Substitutions in a nanobody against Cas2

The target is the CRISPR-associated endoribonuclease Cas2 from Anaerovibrio slackiae.

Target sequence: MKYLICYDVSSDKCRRRIAKYLESFAYRMQYSVFMAQCTSEQIEKVKNKLFCLGNGQADIILTIVPLCQSCEAKMWQFGKPMEVAPICVIA

Starting nanobody, numbered sequentially along the chain: QVQLQESGGGLVQAGGSLRLSCAVSGIAAGDYAGYWYRQAPGKQRELVAIIRLNDRPYYADSAKGRFTISRDNTKNTVYLQMDNLKPEDTAVYYCNAFYDYDDYWGQGTQVTVSS

In silico complex, binder last:
């Protein structure tokens, strides 16, 4: 399933570490917005790792939105994203 | 401990090619995303390419169509093939790995492209 992953934090170091983690497997759409293709087990691992990376940051916000295929098809986007996520193929 | 060692830099004429190598030790192949950055004199370090855990690459606009990032898991080595080099590609090139929530950097290799 695809997940939209968003974060907001004032620490440059924390922000950079979260971005580097997400860049390793996900597609960067905006500076703090990523799209990832994950299984249910993988997204739980991602949640845990993001929590650890944000630990100690009082102002951090982490948001993960699951996107089903029909919901993804209805997503509205204006402008040019940094990366284009591949179309999800149901196996 | 995690160590990254770049090699393959040098002097090349414009239009030429170089292949940079980054030997990684202390991290198993497939456990890290590999990065190439570069820094020209007086400029900020900039991202050149990423090889993700799933081997899908990303290229900065300056690298698209000319550079190819790849990985050899048997040698635990990340490569940057640089073709059609231009004088503006002159920089120190840094290998970087992101593993276990931290960055690891090589010491860099000089690439100089003469006109």
């Amino acid at each position: 399933m695809k997940y939209l992953i968003c974060y907001d934090v004032s620490s440059d170091k924390c922000r950079r570490r979260i971005a580097k983690y997400l860049e390793s497997f996900a597609y960067r759409m905006q500076y703090s917005v990523f799209m990832a293709q994950c299984t249910s087990e993988q997204i739980e691992k991602v949640k845990n790792k993001l929590f650890c990376l944000g630990n100690g940051q009082a102002d951090i916000i982490l948001t993960i939105v699951p996107l089903c295929q029909s919901c993804e098809a209805k997503m509205w986007q204006f402008g040019k994203p940094m990366e284009v996520a591949p179309i999800c193929v149901i196996a | 401990q995690v160590q990254l060692q770049e090699s393959g830099g040098g002097l090349v004429q414009a239009g030429g090619s170089l292949r940079l190598s980054c030997a990684v030790s202390g991290i198993a192949a497939g456990d890290y995303a590999g990065y190439w950055y570069r820094q020209a004199p007086g400029k900020q370090r900039e991202l050149v390419a990423i090889i993700r855990l799933n081997d899908r690459p990303y290229y900065a606009d300056s690298a698209k169509g000319r550079f190819t990032i790849s990985r050899d898991n048997t040698k635990n080595t990340v490569y940057l093939q640089m073709d059609n080099l231009k004088p503006e590609d002159t920089a120190v090139y840094y290998c970087n790995a992101f593993y276990d929530y931290d960055d690891y950097w090589g010491q860099g290799t000089q690439v100089t492209v003469s006109s």

All structures here are computed rather than measured, so every effect on binding is a prediction.

Round 1. The substitution p.Arg52Asn, in the binder's CDR2, is predicted to be harmful. It trades a long, positive side chain for a short, neutral amide. Neither the starting design nor the variant docks reliably, so contacts cannot explain the loss.

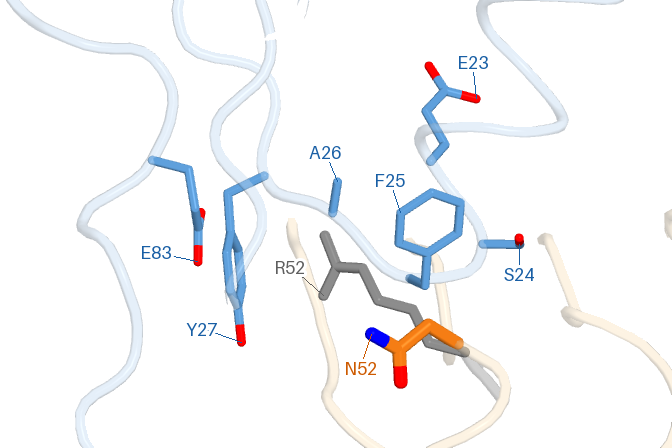
The p.Arg52Asn site, with the old side chain in gray, the new one in orange, and target residues Glu23 to Tyr27 and Glu83 in blue. Each close-up shows one of several predicted models, with close polar atoms joined by dashes; some don't hold up in repeat predictions, and the text doesn't count them.

Round 2. Reversing the same charge with p.Arg52Asp gives a predicted loss against the starting design. The binder's placement stays uncertain, leaving no contacts to compare.

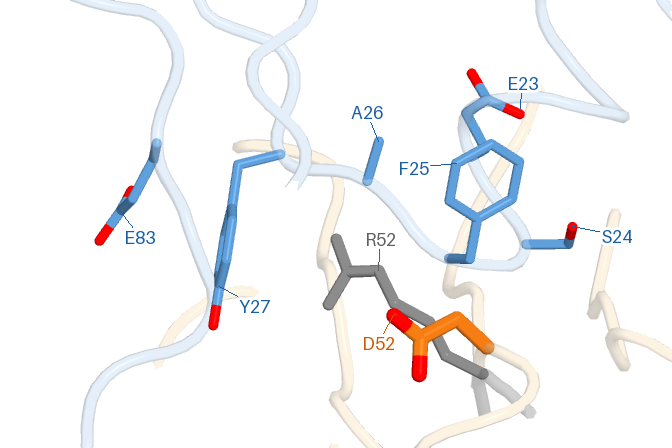
Close-up of p.Arg52Asp with target residues Glu23 to Tyr27 and Glu83.

Round 3. With p.Arg52Ser, the result is a predicted loss, again without a dependable pose. Three short, polar replacements have now fared worse than arginine, which suggests that length, positive charge or both matter here. Arg52 stays.

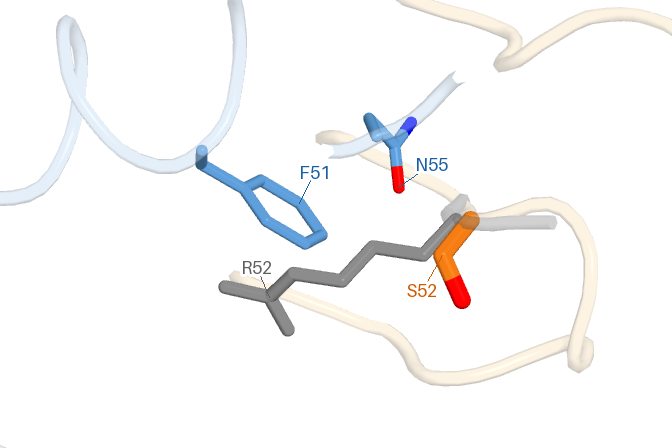
The p.Arg52Ser site near target Phe51 and Asn55, with the old binder laid onto the new pose.

Round 4. The pair p.Arg56Leu + p.Phe98His is predicted to be harmful. It removes a charge from CDR2 and puts a smaller, more polar ring in CDR3. There is no trustworthy interface to inspect, and the two effects cannot be separated.

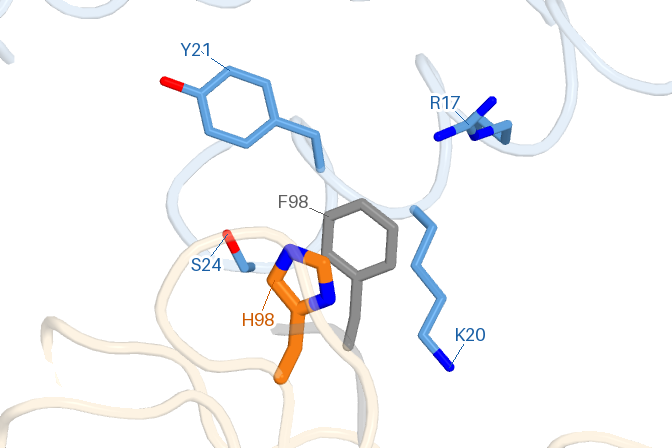
Close-up of p.Phe98His with target Arg17, Lys20, Tyr21 and Ser24.

Round 5. Combining p.Tyr35Gly + p.Tyr58Asn brings a predicted loss. CDR1 and CDR2 each give up an aromatic ring, which could cost packing surface, but the docking is too uncertain to show this.

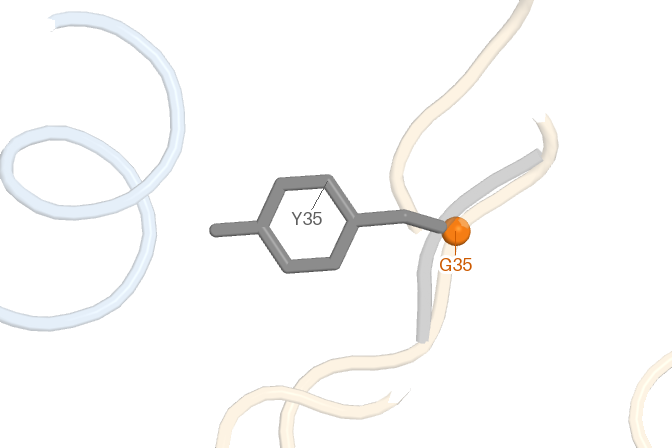
The p.Tyr35Gly site, with the old binder laid onto the new pose and no target residue near enough to draw.

Round 6. In CDR3, p.Asp103Asn is predicted to be harmful. Asparagine keeps roughly the shape of aspartate without its negative charge, so the charge may be useful, although neither model offers reliable contacts.

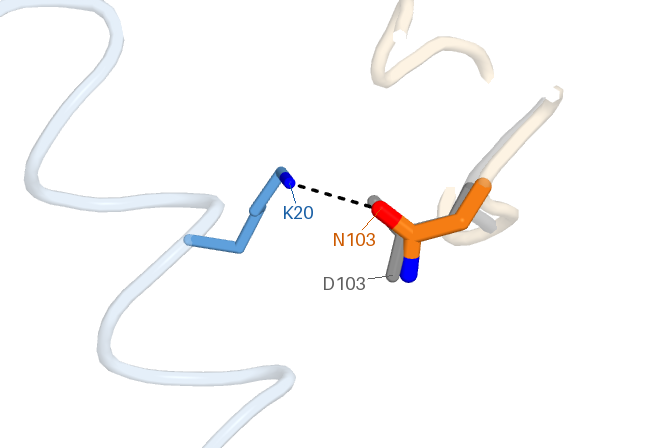
Close-up of p.Asp103Asn with target Lys20.

Round 7. For p.Tyr58His + p.Asn96Glu, the prediction is a loss. A CDR2 ring shrinks and CDR3 gains a negative charge, but the binder still has no settled placement and neither change can be singled out. The starting design remains the best design so far.

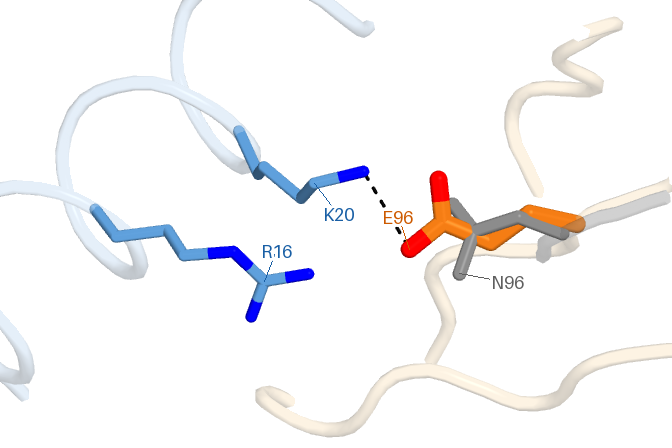
Close-up of p.Asn96Glu with target Arg16 and Lys20.

Round 8. The CDR2 substitution p.Arg56Ser is predicted to be helpful. The binder now adopts a credible pose, in which its Ser56 hydrogen-bonds to target Tyr27. A small hydroxyl side chain plausibly fits beside this strand residue more easily than a long arginine does. This variant becomes the best design so far.

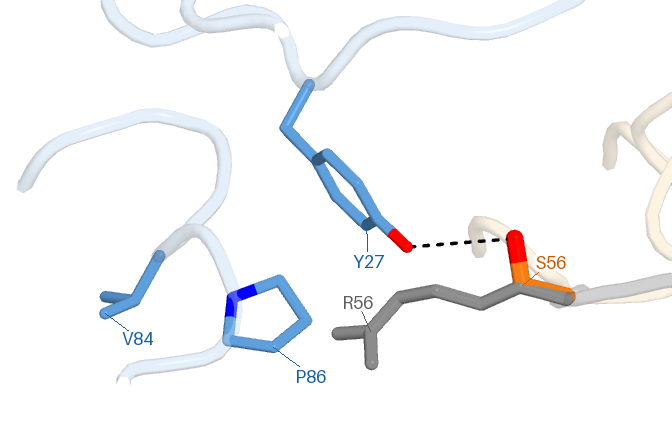
Close-up of p.Arg56Ser with target Tyr27, Val84 and Pro86.

Round 9. Together, p.Ser56Gly + p.Asn96His produce a large predicted loss. Beforehand, binder Ser56 hydrogen-bonds to target Tyr27 and binder Asn96 to target Lys20; afterward, the docking is unreliable. Glycine has no hydroxyl, and histidine differs from asparagine in bulk and bonding geometry, so either could be responsible. Both are discarded.

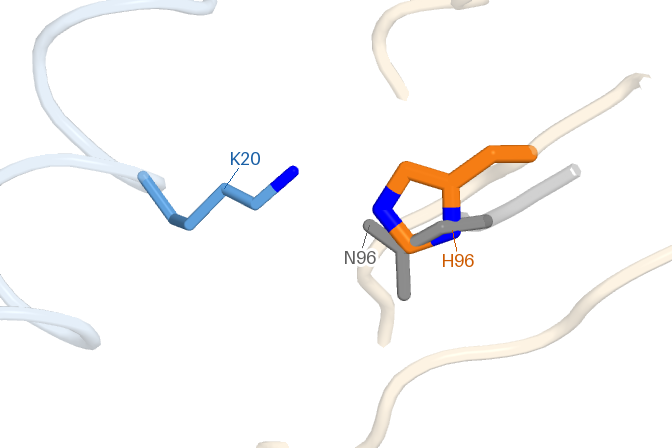
Close-up of p.Asn96His with target Lys20.

Round 10. The CDR3 pair p.Phe98Tyr + p.Tyr101Leu yields a predicted gain. Binder Tyr98 keeps the phenylalanine's contacts with target Lys20 and Tyr21 and also reaches Ser24. Binder Leu101 still rests against target Lys49 and Leu53 and adds Tyr21, while the backbone hydrogen bond from this position to target Arg17 disappears. Elsewhere, binder Tyr35 loses a hydrogen bond to target Glu23, and binder Leu53 stops packing against target Ser24. A better fit of CDR3 on the target helices may outweigh these losses, though neither substitution can take the credit alone. Both are carried forward.

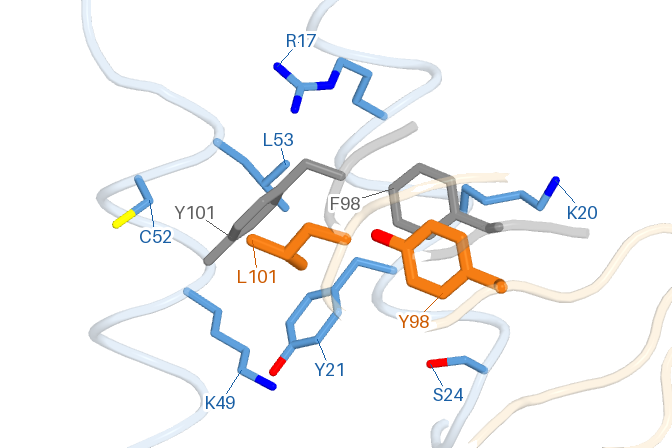
Close-up of p.Phe98Tyr + p.Tyr101Leu with target Arg17, Lys20, Tyr21, Ser24, Lys49, Cys52 and Leu53.

Round 11. The combination p.Ala33Leu + p.Tyr58Gly is predicted to be very harmful. In the best design so far, Ala33 of CDR1 sits against target Ser24, and binder Tyr58 against target Glu83. The variant cannot be placed with confidence. Leucine may crowd the first contact, glycine may remove the second, or both.

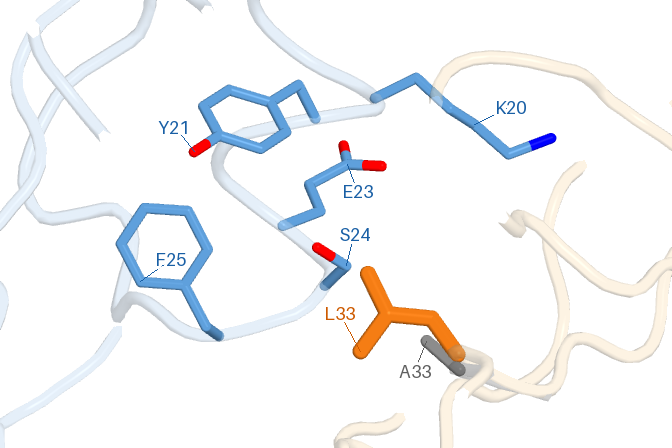
The p.Ala33Leu site near target Lys20, Tyr21 and Glu23 to Phe25, with the variant laid onto the earlier design's pose.

Round 12. On its own, p.Arg52Lys is predicted to be harmless, with essentially no change. Like arginine, lysine forms a salt bridge with target Glu83, hydrogen-bonds to the backbone of target Ala26 and touches target Ser24 and Tyr27. It gives up packing against target Phe25 and Ala26 but adds a hydrogen bond to the backbone of target Glu23. Either long, positive side chain appears to serve, and Arg52 is retained.

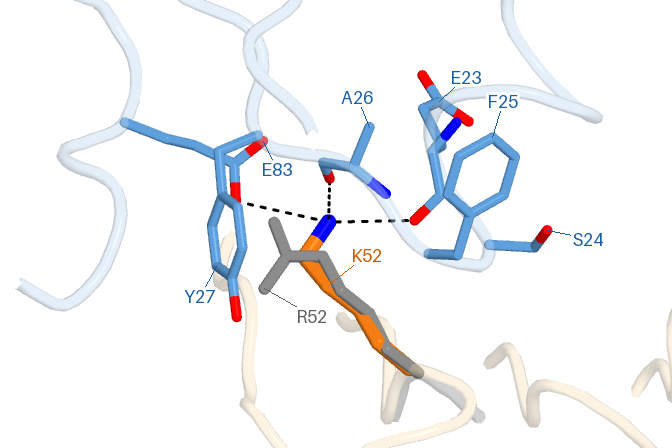
Close-up of p.Arg52Lys with target residues Glu23 to Tyr27 and Glu83.

Round 13. In the binder's CDR2, p.Leu53His leads to a predicted loss. The backbone-to-backbone hydrogen bond with target Ser24 survives, and histidine adds packing on that residue. Binder Arg52 gains a bond to the backbone of target Glu23, but binder Asn54 loses its hydrogen bond to target Tyr27. That lost bond may matter more than the added contacts. The binder keeps Leu53.

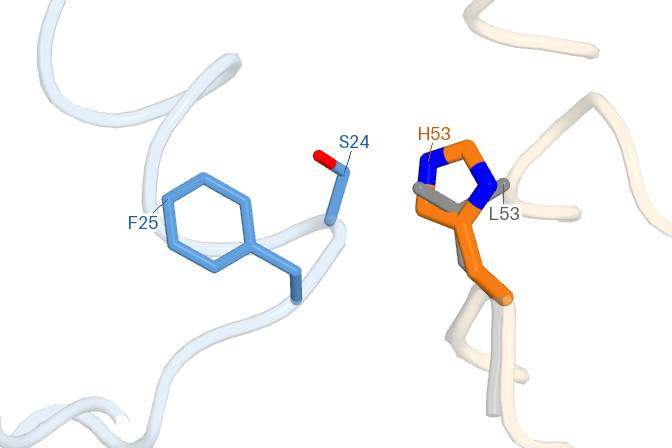
Close-up of the binder's p.Leu53His with target Ser24 and Phe25.

Round 14. The CDR1 substitution p.Tyr35Gln is predicted to be strongly harmful. Binder Tyr35 lies against target Lys20 and hydrogen-bonds to its backbone, whereas the glutamine variant has no convincing pose. A flexible amide can form hydrogen bonds, but apparently cannot stand in for the broad, rigid ring.

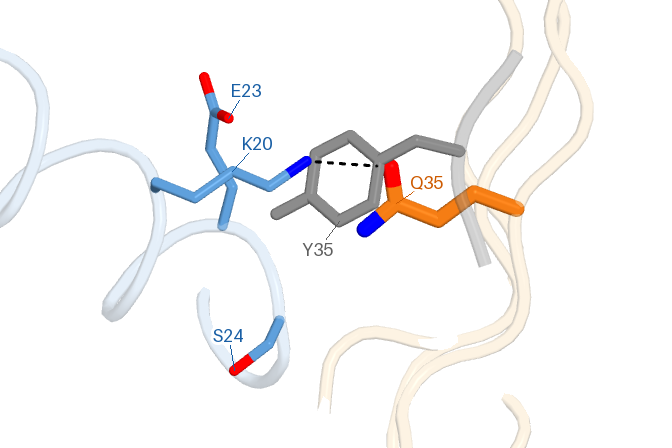
Close-up of p.Tyr35Gln with target Lys20, Glu23 and Ser24.

Round 15. At the same position, p.Tyr35Phe is predicted to be helpful. Removing the hydroxyl ends the hydrogen bond to the backbone of target Lys20, yet the ring still covers that residue and now also meets target Glu23. Alongside round 14, this suggests that the ring is the useful part, and that the hydroxyl's bond may not repay the cost of burying a polar group. Phe35 joins the best design so far.

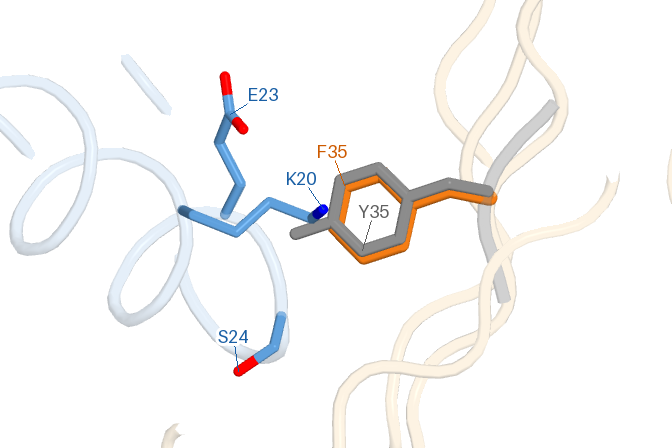
Close-up of p.Tyr35Phe with target Lys20, Glu23 and Ser24.

Round 16. With p.Arg52Val + p.Tyr98Phe comes a large predicted loss. The binder shifts to a different pose. Its Arg52 had packed against target Ser24, Phe25 and Tyr27, bonded to the Ala26 backbone and paired with Glu83; its Val52 touches target Asn55 instead. Binder residue 98 keeps target Tyr21 but exchanges Lys20 and Ser24 for target Lys49 and Leu53. Valine is the likelier cause, since Phe98 allowed a credible pose in round 8, but this round does not isolate it. Neither substitution is kept.

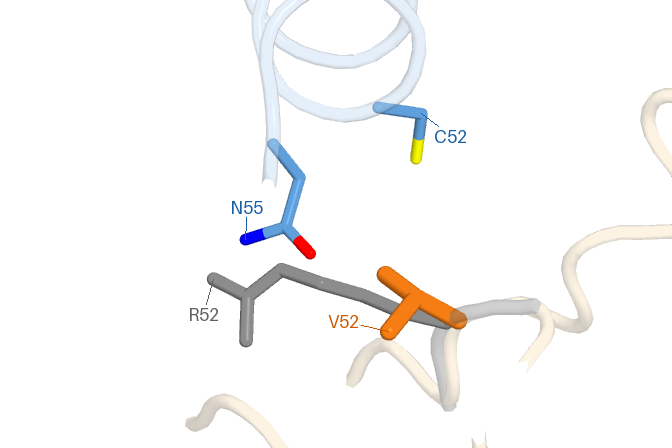
The p.Arg52Val site near target Cys52 and Asn55, with the old binder laid onto the new pose.

Round 17. Introducing p.Ala33Lys is predicted to be very harmful. The alanine's methyl group rests on target Ser24, and with lysine the complex is no longer well defined. Leucine here also accompanied a large loss in round 11, so the space probably admits only a small side chain.

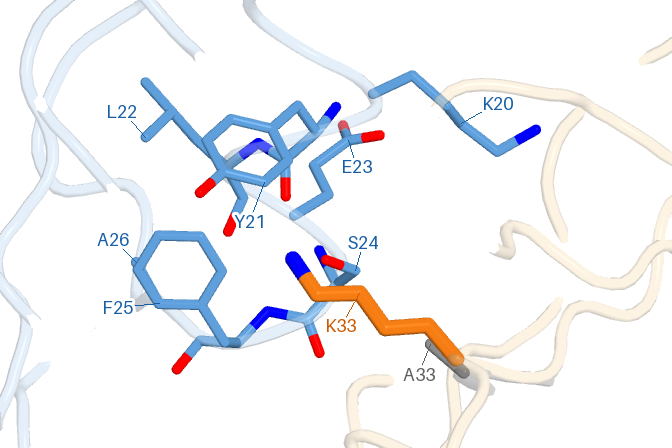
The p.Ala33Lys site near target residues Lys20 to Ala26, with the variant laid onto the earlier design's pose.

Round 18. The substitution p.Arg52Leu causes a large predicted loss. Leucine can supply neither arginine's salt bridge to target Glu83 nor its hydrogen bond to the backbone of target Ala26, and reliable docking disappears. Hydrophobic bulk seems insufficient, consistent with a need for both reach and positive charge. The design from round 15 stands.

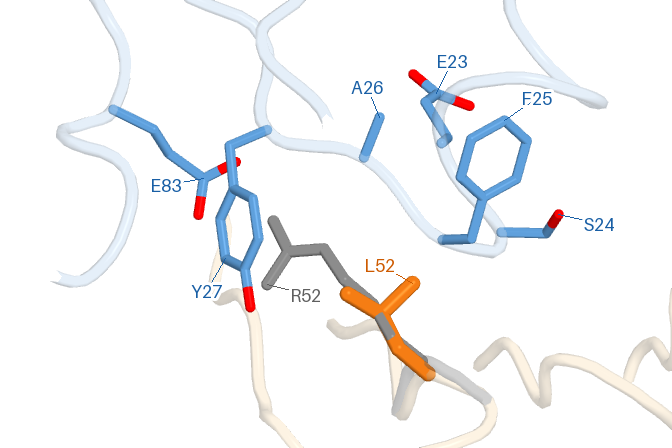
The p.Arg52Leu site near target residues Glu23 to Tyr27 and Glu83, with the variant laid onto the earlier design's pose.

Round 19. The CDR2 pair p.Arg52Lys + p.Tyr58Lys gives a predicted gain. Binder Lys52 loses arginine's contact with target Phe25 but keeps the others, adding a salt bridge to target Glu23 and a hydrogen bond to its backbone. Where binder Tyr58 only leaned on target Glu83, Lys58 packs against both glutamates and forms salt bridges with them. Because p.Arg52Lys alone was neutral in round 12, the gain probably comes from Lys58 or from the two lysines together, although that earlier design still had Tyr35. Both substitutions are kept.

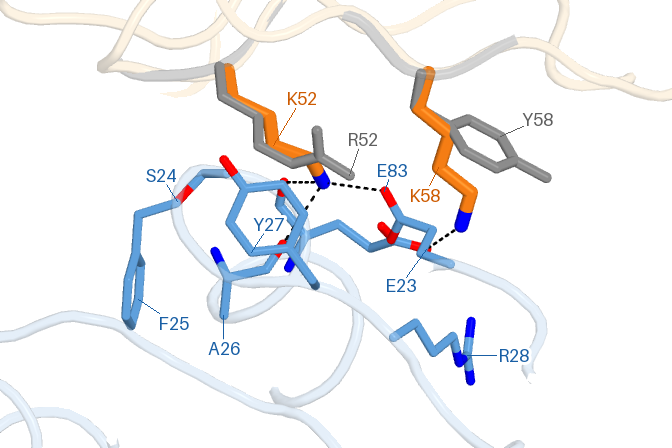
Close-up of p.Arg52Lys + p.Tyr58Lys with target residues Glu23 to Arg28 and Glu83.

The best design overall comes from round 19 and carries p.Tyr35Phe + p.Arg52Lys + p.Arg56Ser + p.Tyr58Lys + p.Phe98Tyr + p.Tyr101Leu. It represents a large predicted gain over the start, and its interface is modelled with moderate confidence.

Final sequence: QVQLQESGGGLVQAGGSLRLSCAVSGIAAGDYAGFWYRQAPGKQRELVAIIKLNDSPKYADSAKGRFTISRDNTKNTVYLQMDNLKPEDTAVYYCNAYYDLDDYWGQGTQVTVSS

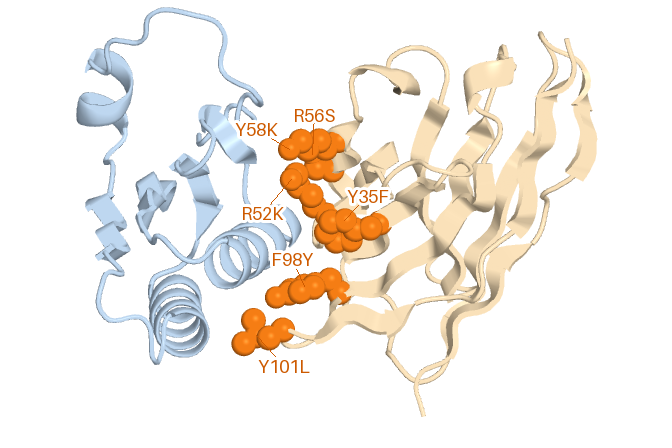
The whole final complex, with the target in pale blue, the binder in pale orange and the side chains that differ from the start as orange spheres.

Against this target, the predictions favor long, positive side chains at binder positions 52 and 58, facing target Glu23 and Glu83. Arginine or lysine serves at 52, while every neutral or acidic replacement tried there accompanies a predicted loss. Nearby, they favor a small serine over arginine at 56, which in the final model packs against target Tyr27 rather than hydrogen-bonding to it. Binder Asn54 does bond to that tyrosine, and the backbone of binder Leu53 pairs with that of target Ser24.

Along the target helices, the predictions favor a plain aromatic ring at binder position 35 and a small residue at 33. They also favor the binder's Tyr98 and Leu101 as a pair, covering target Lys20, Tyr21, Ser24, Lys49 and Leu53, while binder Ile50 adds packing on target Glu23. Target Lys20 is met by polar partners: hydrogen bonds from the binder's framework Tyr37 and CDR3 Asn96, and a salt bridge from its Asp103. The binder changes that the models advise against are bulk at 33, loss of the ring at 35, loss of positive charge at 52, histidine at 53 and neutralizing Asp103.